Mutating a minibinder against a Pseudoalteromonas DUF4265 protein

The target was a DUF4265 domain-containing protein from Pseudoalteromonas, possibly a single domain of it. Its site combined a largely hydrophobic helix, an adjoining strand available for backbone pairing, and a patch of aromatic and charged side chains.

Target sequence: MLACYFAPFIKALAIIINSRIKHKIRSPLDDHPSGYGGESLWADKISENTYQLKNIPIFAYGVNFDDVVLVKEDEEGVLQVIEKVESSNHHTIRVFFVDEQSGDSNFSRLKQFKGEGIGSEKWNDDLYALNVTPTRDYEEFIEVLNHQQDLGVIEYELAGEWSGGFDGSE

Starting binder, 76 residues: NEPPLGSVAEEELTVVIGRTTYDFTLWRREEPSDSPLGDVFLVIRIRTPSSTSDVLIPLTEADFELLKAEMKRAKQ

In silico complex, binder last:
């Protein structure tokens, strides 16, 4: 009996998932201020050992949406990011809402000032990671953020370029 | 099961085949987002005696409702 009810579900699933599966990978965080040792990300598998990031990193430095990274499976089966192998030319910026005004939600306020070409991931009510697409004027967007910071609405942090983890200490 | 942050589960189905357990969960973000992953997804947790892994499938609203209906049907 269950087989009859499963066939439609399995058929629907097979059609939907063929090329859309995102795999969970983990980017190590070295002495990160958040206190976390790693960050889980969702990615497309490109080859046996490479994955393309498909969400916006909240804490990881040096990796951006659509970057291609080298991955190695550890003893526990966790896919660990080793290094970036191809840059997407997206940028990542972390925005912290710092004022105590509570009229509009912070998501709504963010949407009002960020404009086109900016994606976002929410960590909590006060912290968002922004993705700046390559077609957005980056310097113009930084000025938008500076204005909001001058108003006392936000602080922000640039995620920077990937150092390869090992190379960054020298 | 660890969904994208700020999501709630709307439907679940667990299937065991041999020594492997598949947990299917349909998730929806509580608030709309500008996330590249979108606001509705299927997460499949694949558990064997030696490993656990998760995969995520971003969905359209139409696909979400289709799978939700089929998962409910499969449990009846």
């Amino acid at each position: 009996m269950l087989a009859c009810y499963f066939a439609p579900f399995i058929k629907a699933l097979a059609i939907i998932i063929n090329s859309r599966i995102k795999h969970k990978i983990r980017s190590p965080l070295d002495d990160h201020p958040s206190g976390y040792g790693g960050e889980s990300l969702w990615a497309d598998k490109i080859s046996e050992n490479t994955y393309q990031l498909k969400n916006i990193p909240i804490f990881a430095y040096g990796v951006n949406f659509d970057d291609v990274v080298l991955v190695k499976e550890d003893e526990e089966g966790v896919l660990q990011v080793i290094e970036k192998v191809e840059s997407s030319n997206h940028h990542t910026i972390r925005v912290f809402f710092v004022d105590e005004q509570s009229g509009d939600s912070n998501f709504s306020r963010l949407k009002q000032f960020k404009g086109e070409g900016i994606g976002s991931e929410k960590w909590n009510d006060d912290l968002y990671a922004l993705n700046v697409t390559p077609t957005r004027d980056y310097e113009e967007f930084i000025e938008v953020l500076n204005h909001q910071q001058d108003l006392g609405v936000i602080e922000y942090e640039l995620a920077g370029e990937w150092s390869g983890g090992f190379d960054g200490s020298e | 099961n660890e969904p994208p942050l700020g999501s709630v589960a709307e439907e679940e189905l667990t299937v065991v085949i041999g020594r492997t357990t598949y947990d299917f969960t349909l998730w929806r973000r509580e608030e709309p987002s500008d996330s590249p992953l979108g606001d509705v997804f299927l997460v499949i947790r694949i558990r064997t005696p030696s490993s656990t892994s998760d995969v995520l499938i971003p969905l359209t609203e139409a696909d979400f409702e289709l799978l939700k209906a089929e998962m409910k049907r499969a449990k009846q």

Initially, the binder's fourth strand paired with target Lys22, its helix lay against target Phe9 and Ile16, and its loops reached target Trp42 and Lys122. All structures and outcomes here came from computation, and none was confirmed by experiment.

1. The first round combined L56Y, T60D and M71Y. Binder Leu56 had paired its backbone with target Lys22 and rested against Lys22 and Trp42, while binder Thr60 grazed target Arg20 and binder Met71 touched target Phe9. The predicted interaction suffered badly. No reliable placement emerged; either tyrosine may have crowded the interface.

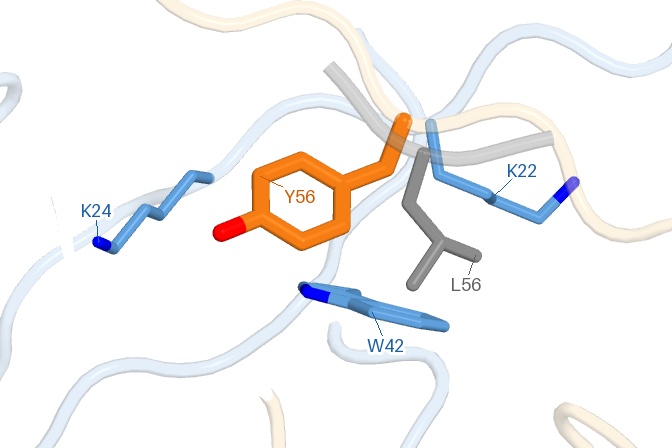
L56Y beside target Lys22, Lys24 and Trp42, with the old side chain gray, the new one orange and target residues blue. In every panel, a dashed line is a polar contact in that particular model; a bond that most other predictions lack is treated as absent in the text.

2. Next came P32W, L56F and R73F. Besides Leu56 in the paired strand, these replaced residues that brushed target Phe107 (position 32) and Tyr5 (position 73). The variant was predicted to bind far less strongly than the current lead, still the starting design. The model again could not place it confidently, hinting that rings fitted poorly at 56, although neither was tested alone.

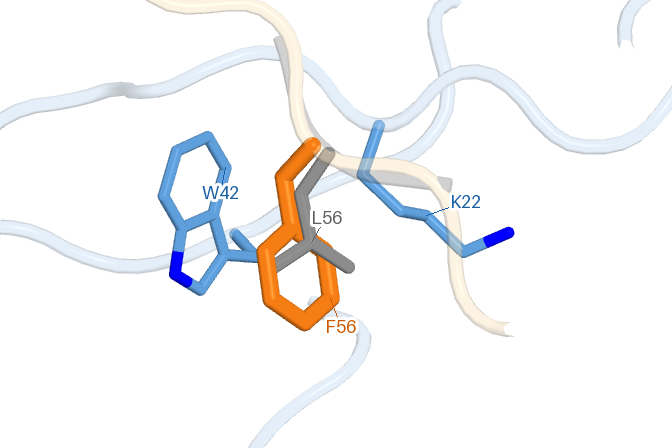
L56F beside target Lys22 and Trp42.

3. F41A and L42P altered the binder's third strand, where Phe41 made no steady contact and Leu42 skimmed target Leu13. D63E lengthened a residue that touched target Ile16 and salt-bridged Arg20. Modelled interaction was heavily disfavoured, with no dependable binding geometry. Proline lacks an amide hydrogen and may have disrupted the sheet.

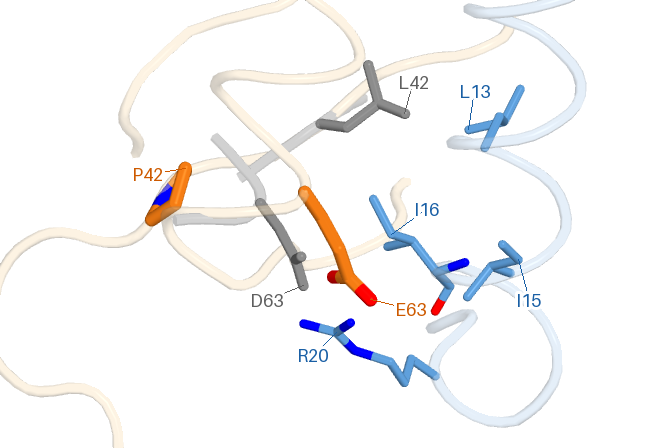
D63E and L42P, overlaid on the earlier design's pose, near target Leu13, Ile16 and Arg20.

4. D63E returned with N1Q, at the noncontacting terminus, and E70R, whose glutamate had lain against target Pro8 and Phe9. This was predicted to be a stronger binder and became the current lead. Binder Glu63 kept the aspartate's contacts, making it an unlikely culprit in round 3. Binder Arg70 added a hydrogen bond to the backbone of target Pro8, a possible but unisolated contribution.

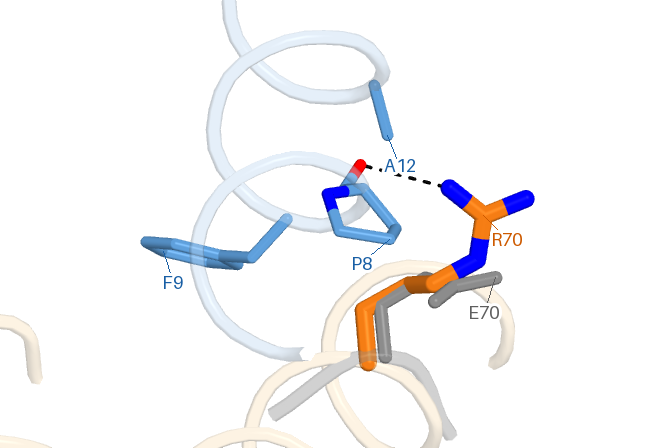
E70R beside target Pro8, Phe9 and Ala12.

5. P4L, P36Q and S51Y replaced residues that respectively grazed target Trp42, rested on Phe65 and brushed Glu76. The variant was computed to bind much like the current lead, which stayed. Binder Leu4 took over contacts with target Trp42 and Asn55 from binder Leu5, so packing was perhaps merely redistributed. Binder Gln36 still met target Phe65, and binder Tyr51 found no steady partner.

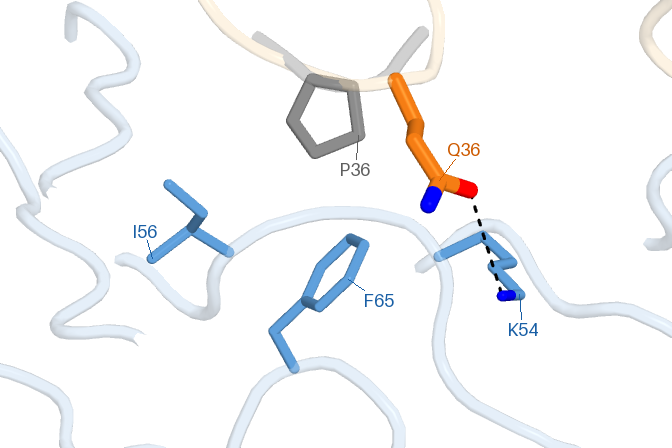
P36Q near target Lys54, Ile56 and Phe65.

6. L37H changed a loop leucine nestled among target Lys22, Trp42, Lys54 and Asn55, while R45Y removed a positive charge near target Lys24. The predicted interaction suffered. Binder His37 hydrogen-bonded to the backbone of target Lys54 and reached Phe65, but left Lys22 and Trp42; binder Tyr45 made no steady contact. Lost hydrophobic packing may have outweighed any relief of repulsion.

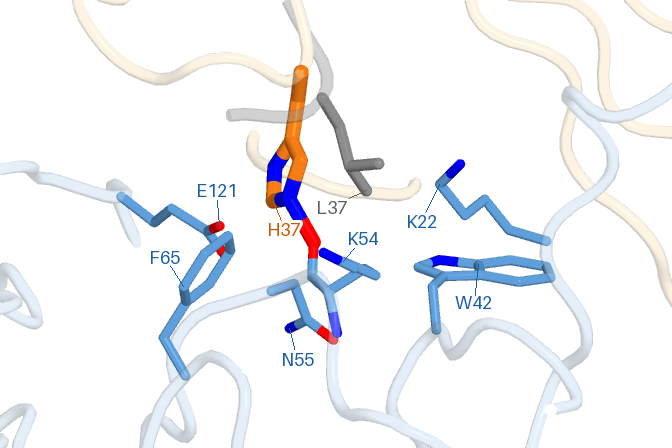
L37H among target Lys22, Trp42, Lys54, Asn55 and Phe65.

7. L56S, L66Y and R70Q changed the binder's contact with target Lys22 and Trp42, and its helix contacts with target Ala12 (position 66) and Pro8 and Phe9 (position 70). Predicted binding was far weaker than the current lead's. Binder Ser56 kept the backbone pairing but of the packing only target Trp42, binder Gln70 retained only target Phe9, and binder Tyr66 still met target Ala12. Serine probably buried too little nonpolar surface.

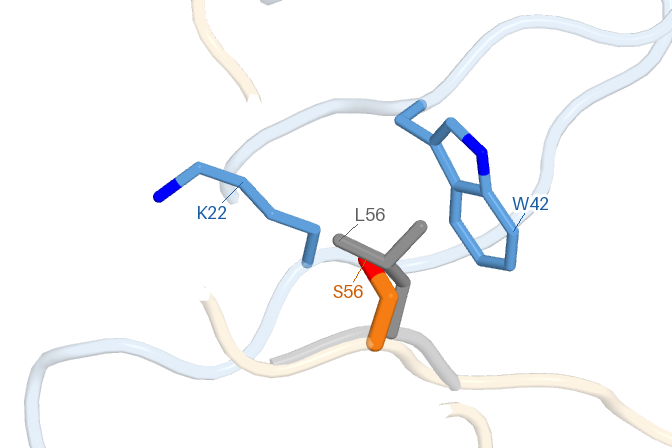
L56S beside target Lys22 and Trp42.

8. L5F and L56M replaced two leucines that both touched target Trp42, the first also meeting Asn55 and the second Lys22. Interaction was favoured in the prediction, and both mutations were carried forward. Binder Phe5 extended its contacts to target Glu121. Binder Met56 kept the backbone pairing and target Trp42, though not the packing against Lys22. A broader ring and a flexible chain may together have fitted better around the tryptophan.

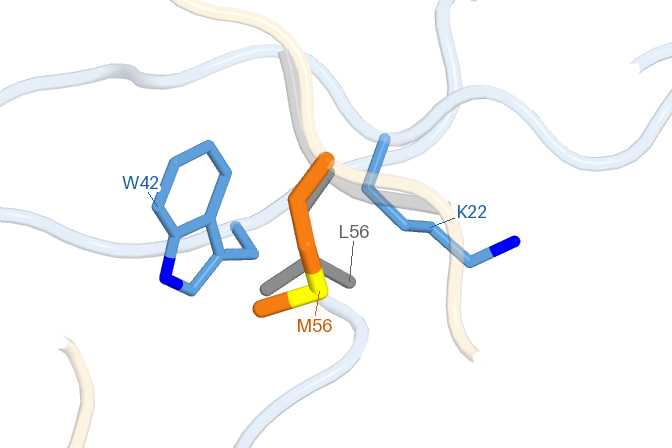
L56M beside target Lys22 and Trp42.

9. This round tried F5K, R29Y and V55T. Binder Phe5 had covered target Trp42, Asn55 and Glu121, binder Arg29 had salt-bridged that glutamate, and binder Val55 had touched target Ile21. The result was expected to be a much weaker binder. Binder Lys5 moved to target Trp123, binder Tyr29 lost contact, and binder Thr55 stayed on target Ile21. Losing both aromatic packing and a charge pair was a plausible cause.

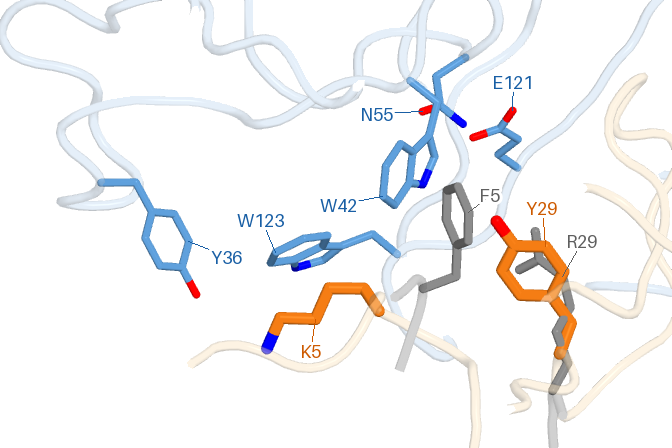
F5K and R29Y near target Trp42, Asn55, Glu121 and Trp123.

10. V40Y and V43I altered strand residues without steady contacts, and R70E reverted the arginine bonded to the backbone of target Pro8. The variant was predicted to bind like the current lead and was not kept. Binder Ile43 reached target Trp42, binder Tyr40 remained uninvolved, and binder Glu70 lost the hydrogen bond but still lay against target Pro8 and Phe9. Either that bond mattered little or the new packing compensated.

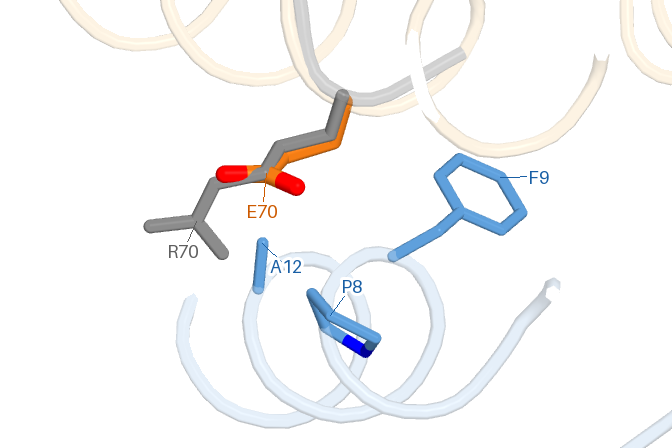
R70E beside target Pro8, Phe9 and Ala12.

11. G6N, L42M and R70K replaced a noncontacting loop glycine, the leucine skimming target Leu13, and the arginine on target Pro8 and Phe9. The modelled interaction benefited, giving a new lead. Binder Asn6 hydrogen-bonded to the backbone of target Lys122 and Trp123, binder Met42 settled against target Phe9 and Leu13, and binder Lys70 spanned target Pro8, Phe9 and Ala12 without the arginine's hydrogen bond. Any of the three could have helped.

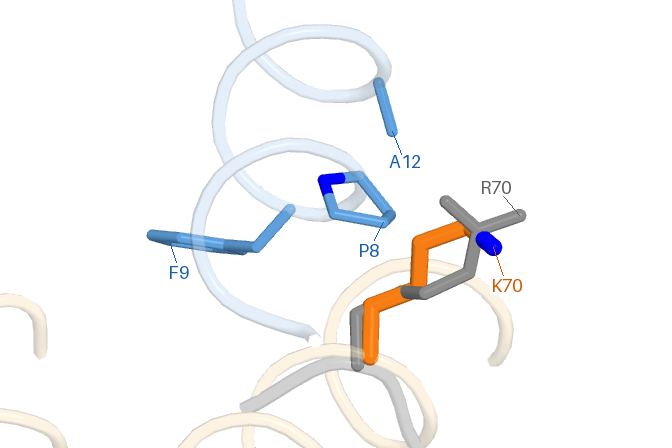
R70K beside target Pro8, Phe9 and Ala12.

12. L13M, S35F and L37V changed residues that respectively touched target Phe9, hydrogen-bonded to Glu121, and sat between Trp42 and Lys54. Computed binding was much weaker than the current lead's. Binder Met13 added target Phe6, and binder Phe35 traded its hydrogen bond for packing around target Ile56 and Phe65, but binder Val37 only grazed target Lys54. The shorter valine probably left leucine's niche underfilled.

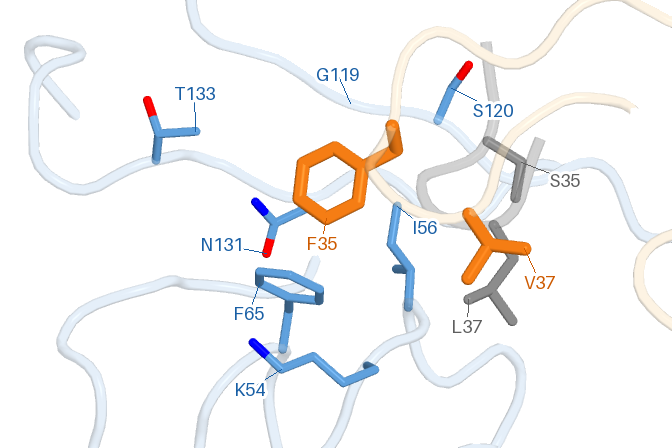
S35F and L37V near target Lys54, Ile56, Phe65 and Gly119.

13. L37W and K70W put tryptophans in that niche and at the position covering target Pro8, Phe9 and Ala12. Interaction was strongly disfavoured in the model. Binder Trp37 retained all of leucine's partners and added a hydrogen bond to the backbone of target Lys54, so its contacts did not explain the drop. Binder Trp70 kept only target Phe9, and binder Phe5 left target Trp42, suggesting that bulk displaced neighbouring packing.

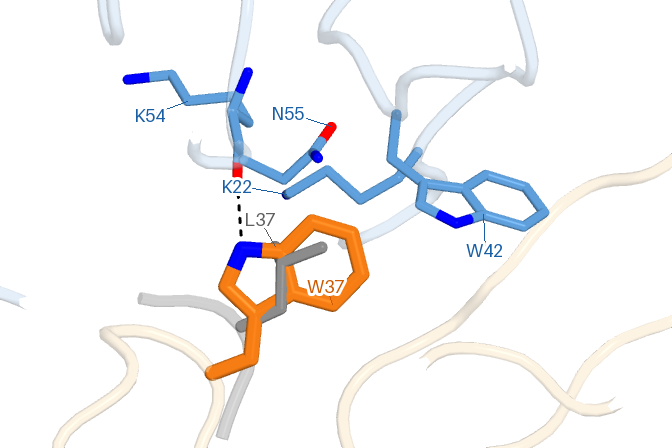
L37W among target Lys22, Trp42, Lys54 and Asn55.

14. R29E reversed the charge facing target Glu121. It came with I57F, whose isoleucine touched target Ile17, and P58K, whose proline met target Lys22 and the Arg20 residue through a backbone hydrogen bond. This was predicted to be a far weaker binder. Binder Phe57 spread onto target Leu13, Ile16 and Arg20, but binder Lys58 left target Lys22 and binder Glu29 lost the salt bridge. Charge repulsion may have contributed.

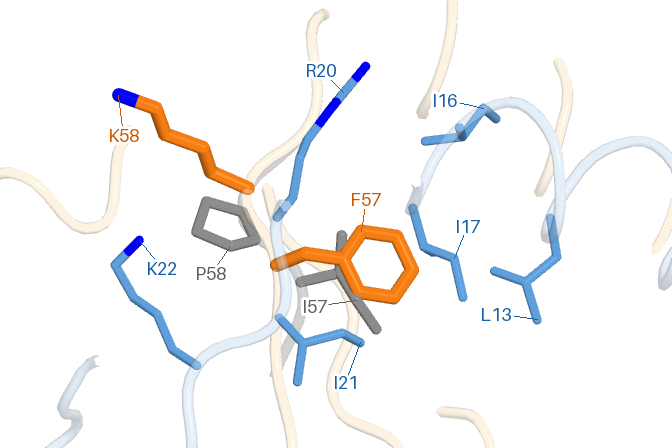
I57F and P58K near target Leu13, Ile16, Ile17, Arg20 and Lys22.

15. E31W replaced the glutamate salt-bridged to target Lys122, and M56S shortened the methionine on target Trp42. The variant was computed to bind far worse than the current lead. Binder Trp31 merely leaned on the lysine, and binder Arg29 also lost its salt bridge. Binder Ser56 kept the same partners, presumably with less buried surface, as in round 7.

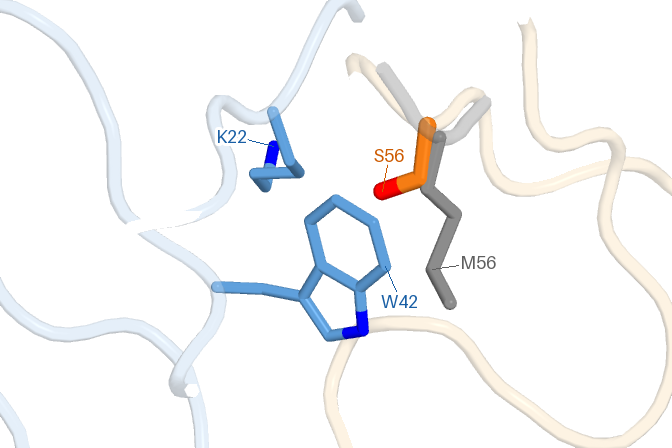
M56S beside target Lys22 and Trp42.

16. V15N made the contact with target Phe6 polar, while R29H and E31Y replaced the salt-bridge partners of target Glu121 and Lys122. The predicted interaction suffered greatly. Binder Asn15 and Tyr31 stayed against their partners, binder His29 had none, and both bridges disappeared. This charged patch seemed to need complementary charges.

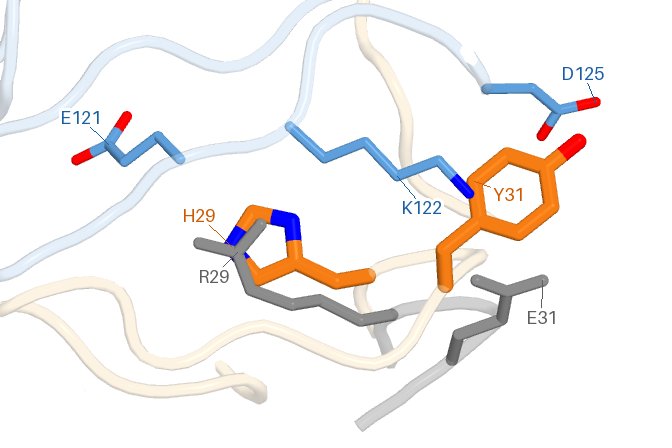
E31Y and R29H near target Glu121, Lys122 and Asp125.

17. F5W enlarged the ring on target Trp42, Asn55 and Glu121. F24V shrank a residue on target Phe9 and Leu13, and I44L changed one skimming that leucine. Predicted binding was weaker than the current lead's. Binder Trp5 relocated to target Ile58 and Trp123, binder Val24 kept only target Phe9, and binder Leu44 grazed target Ile17. Both original phenylalanines probably fitted their sites better.

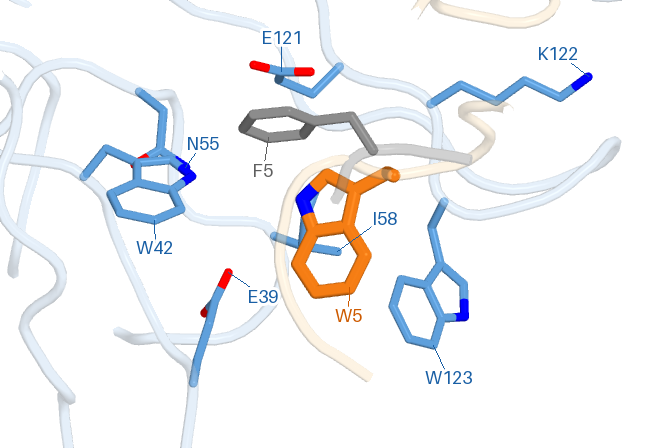
F5W near target Trp42, Asn55, Ile58, Glu121 and Trp123.

18. L37T, V55H and E63M changed the leucine beside target Trp42 and Lys54, the valine on target Ile21, and the glutamate bridging to target Arg20. Modelled interaction was sharply disfavoured. Binder Thr37 scarcely reached target Lys54, binder His55 remained on target Ile21, and binder Met63 touched target Ile16 and Arg20 without a salt bridge. An underfilled niche and a lost charge pair were likely contributors.

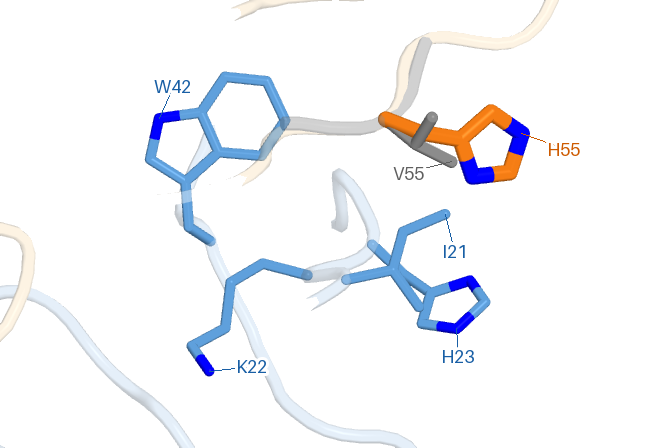
V55H near target Ile21, Lys22, His23 and Trp42.

The best design was that of round 11, carrying N1Q, L5F, G6N, L42M, L56M, D63E and E70K relative to the start. It was predicted to bind far better than the starting design, with a confidently modelled interface.

Final sequence: QEPPFNSVAEEELTVVIGRTTYDFTLWRREEPSDSPLGDVFMVIRIRTPSSTSDVMIPLTEAEFELLKAKMKRAKQ

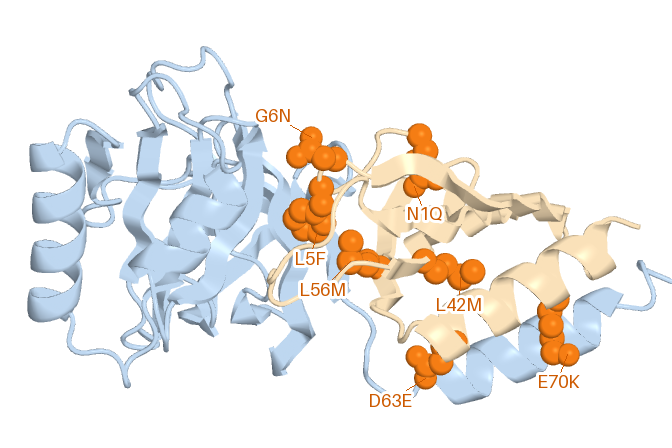
The final complex, with the target pale blue, the binder pale orange and side chains differing from the start as orange spheres.

The predictions favoured backbone pairing with target Lys22 and Lys24, and well-sized hydrophobic side chains around target Trp42: phenylalanine at binder position 5, leucine at 37, and methionine or leucine at 56. Against the target helix they favoured binder Phe24, Met42 and Leu67, with a long, flexible side chain such as lysine at 70, where positive charge appeared optional. Polar support came from binder Arg29, Glu31 and Glu63, opposite target Glu121, Lys122 and Arg20, and from binder Asn6 reaching the target backbone.

The changes to avoid were rings or serine at binder position 56, smaller or aromatic residues at 37, proline in the third strand, and loss of those salt bridges. Because mutations always came in groups, each preference remained an inference.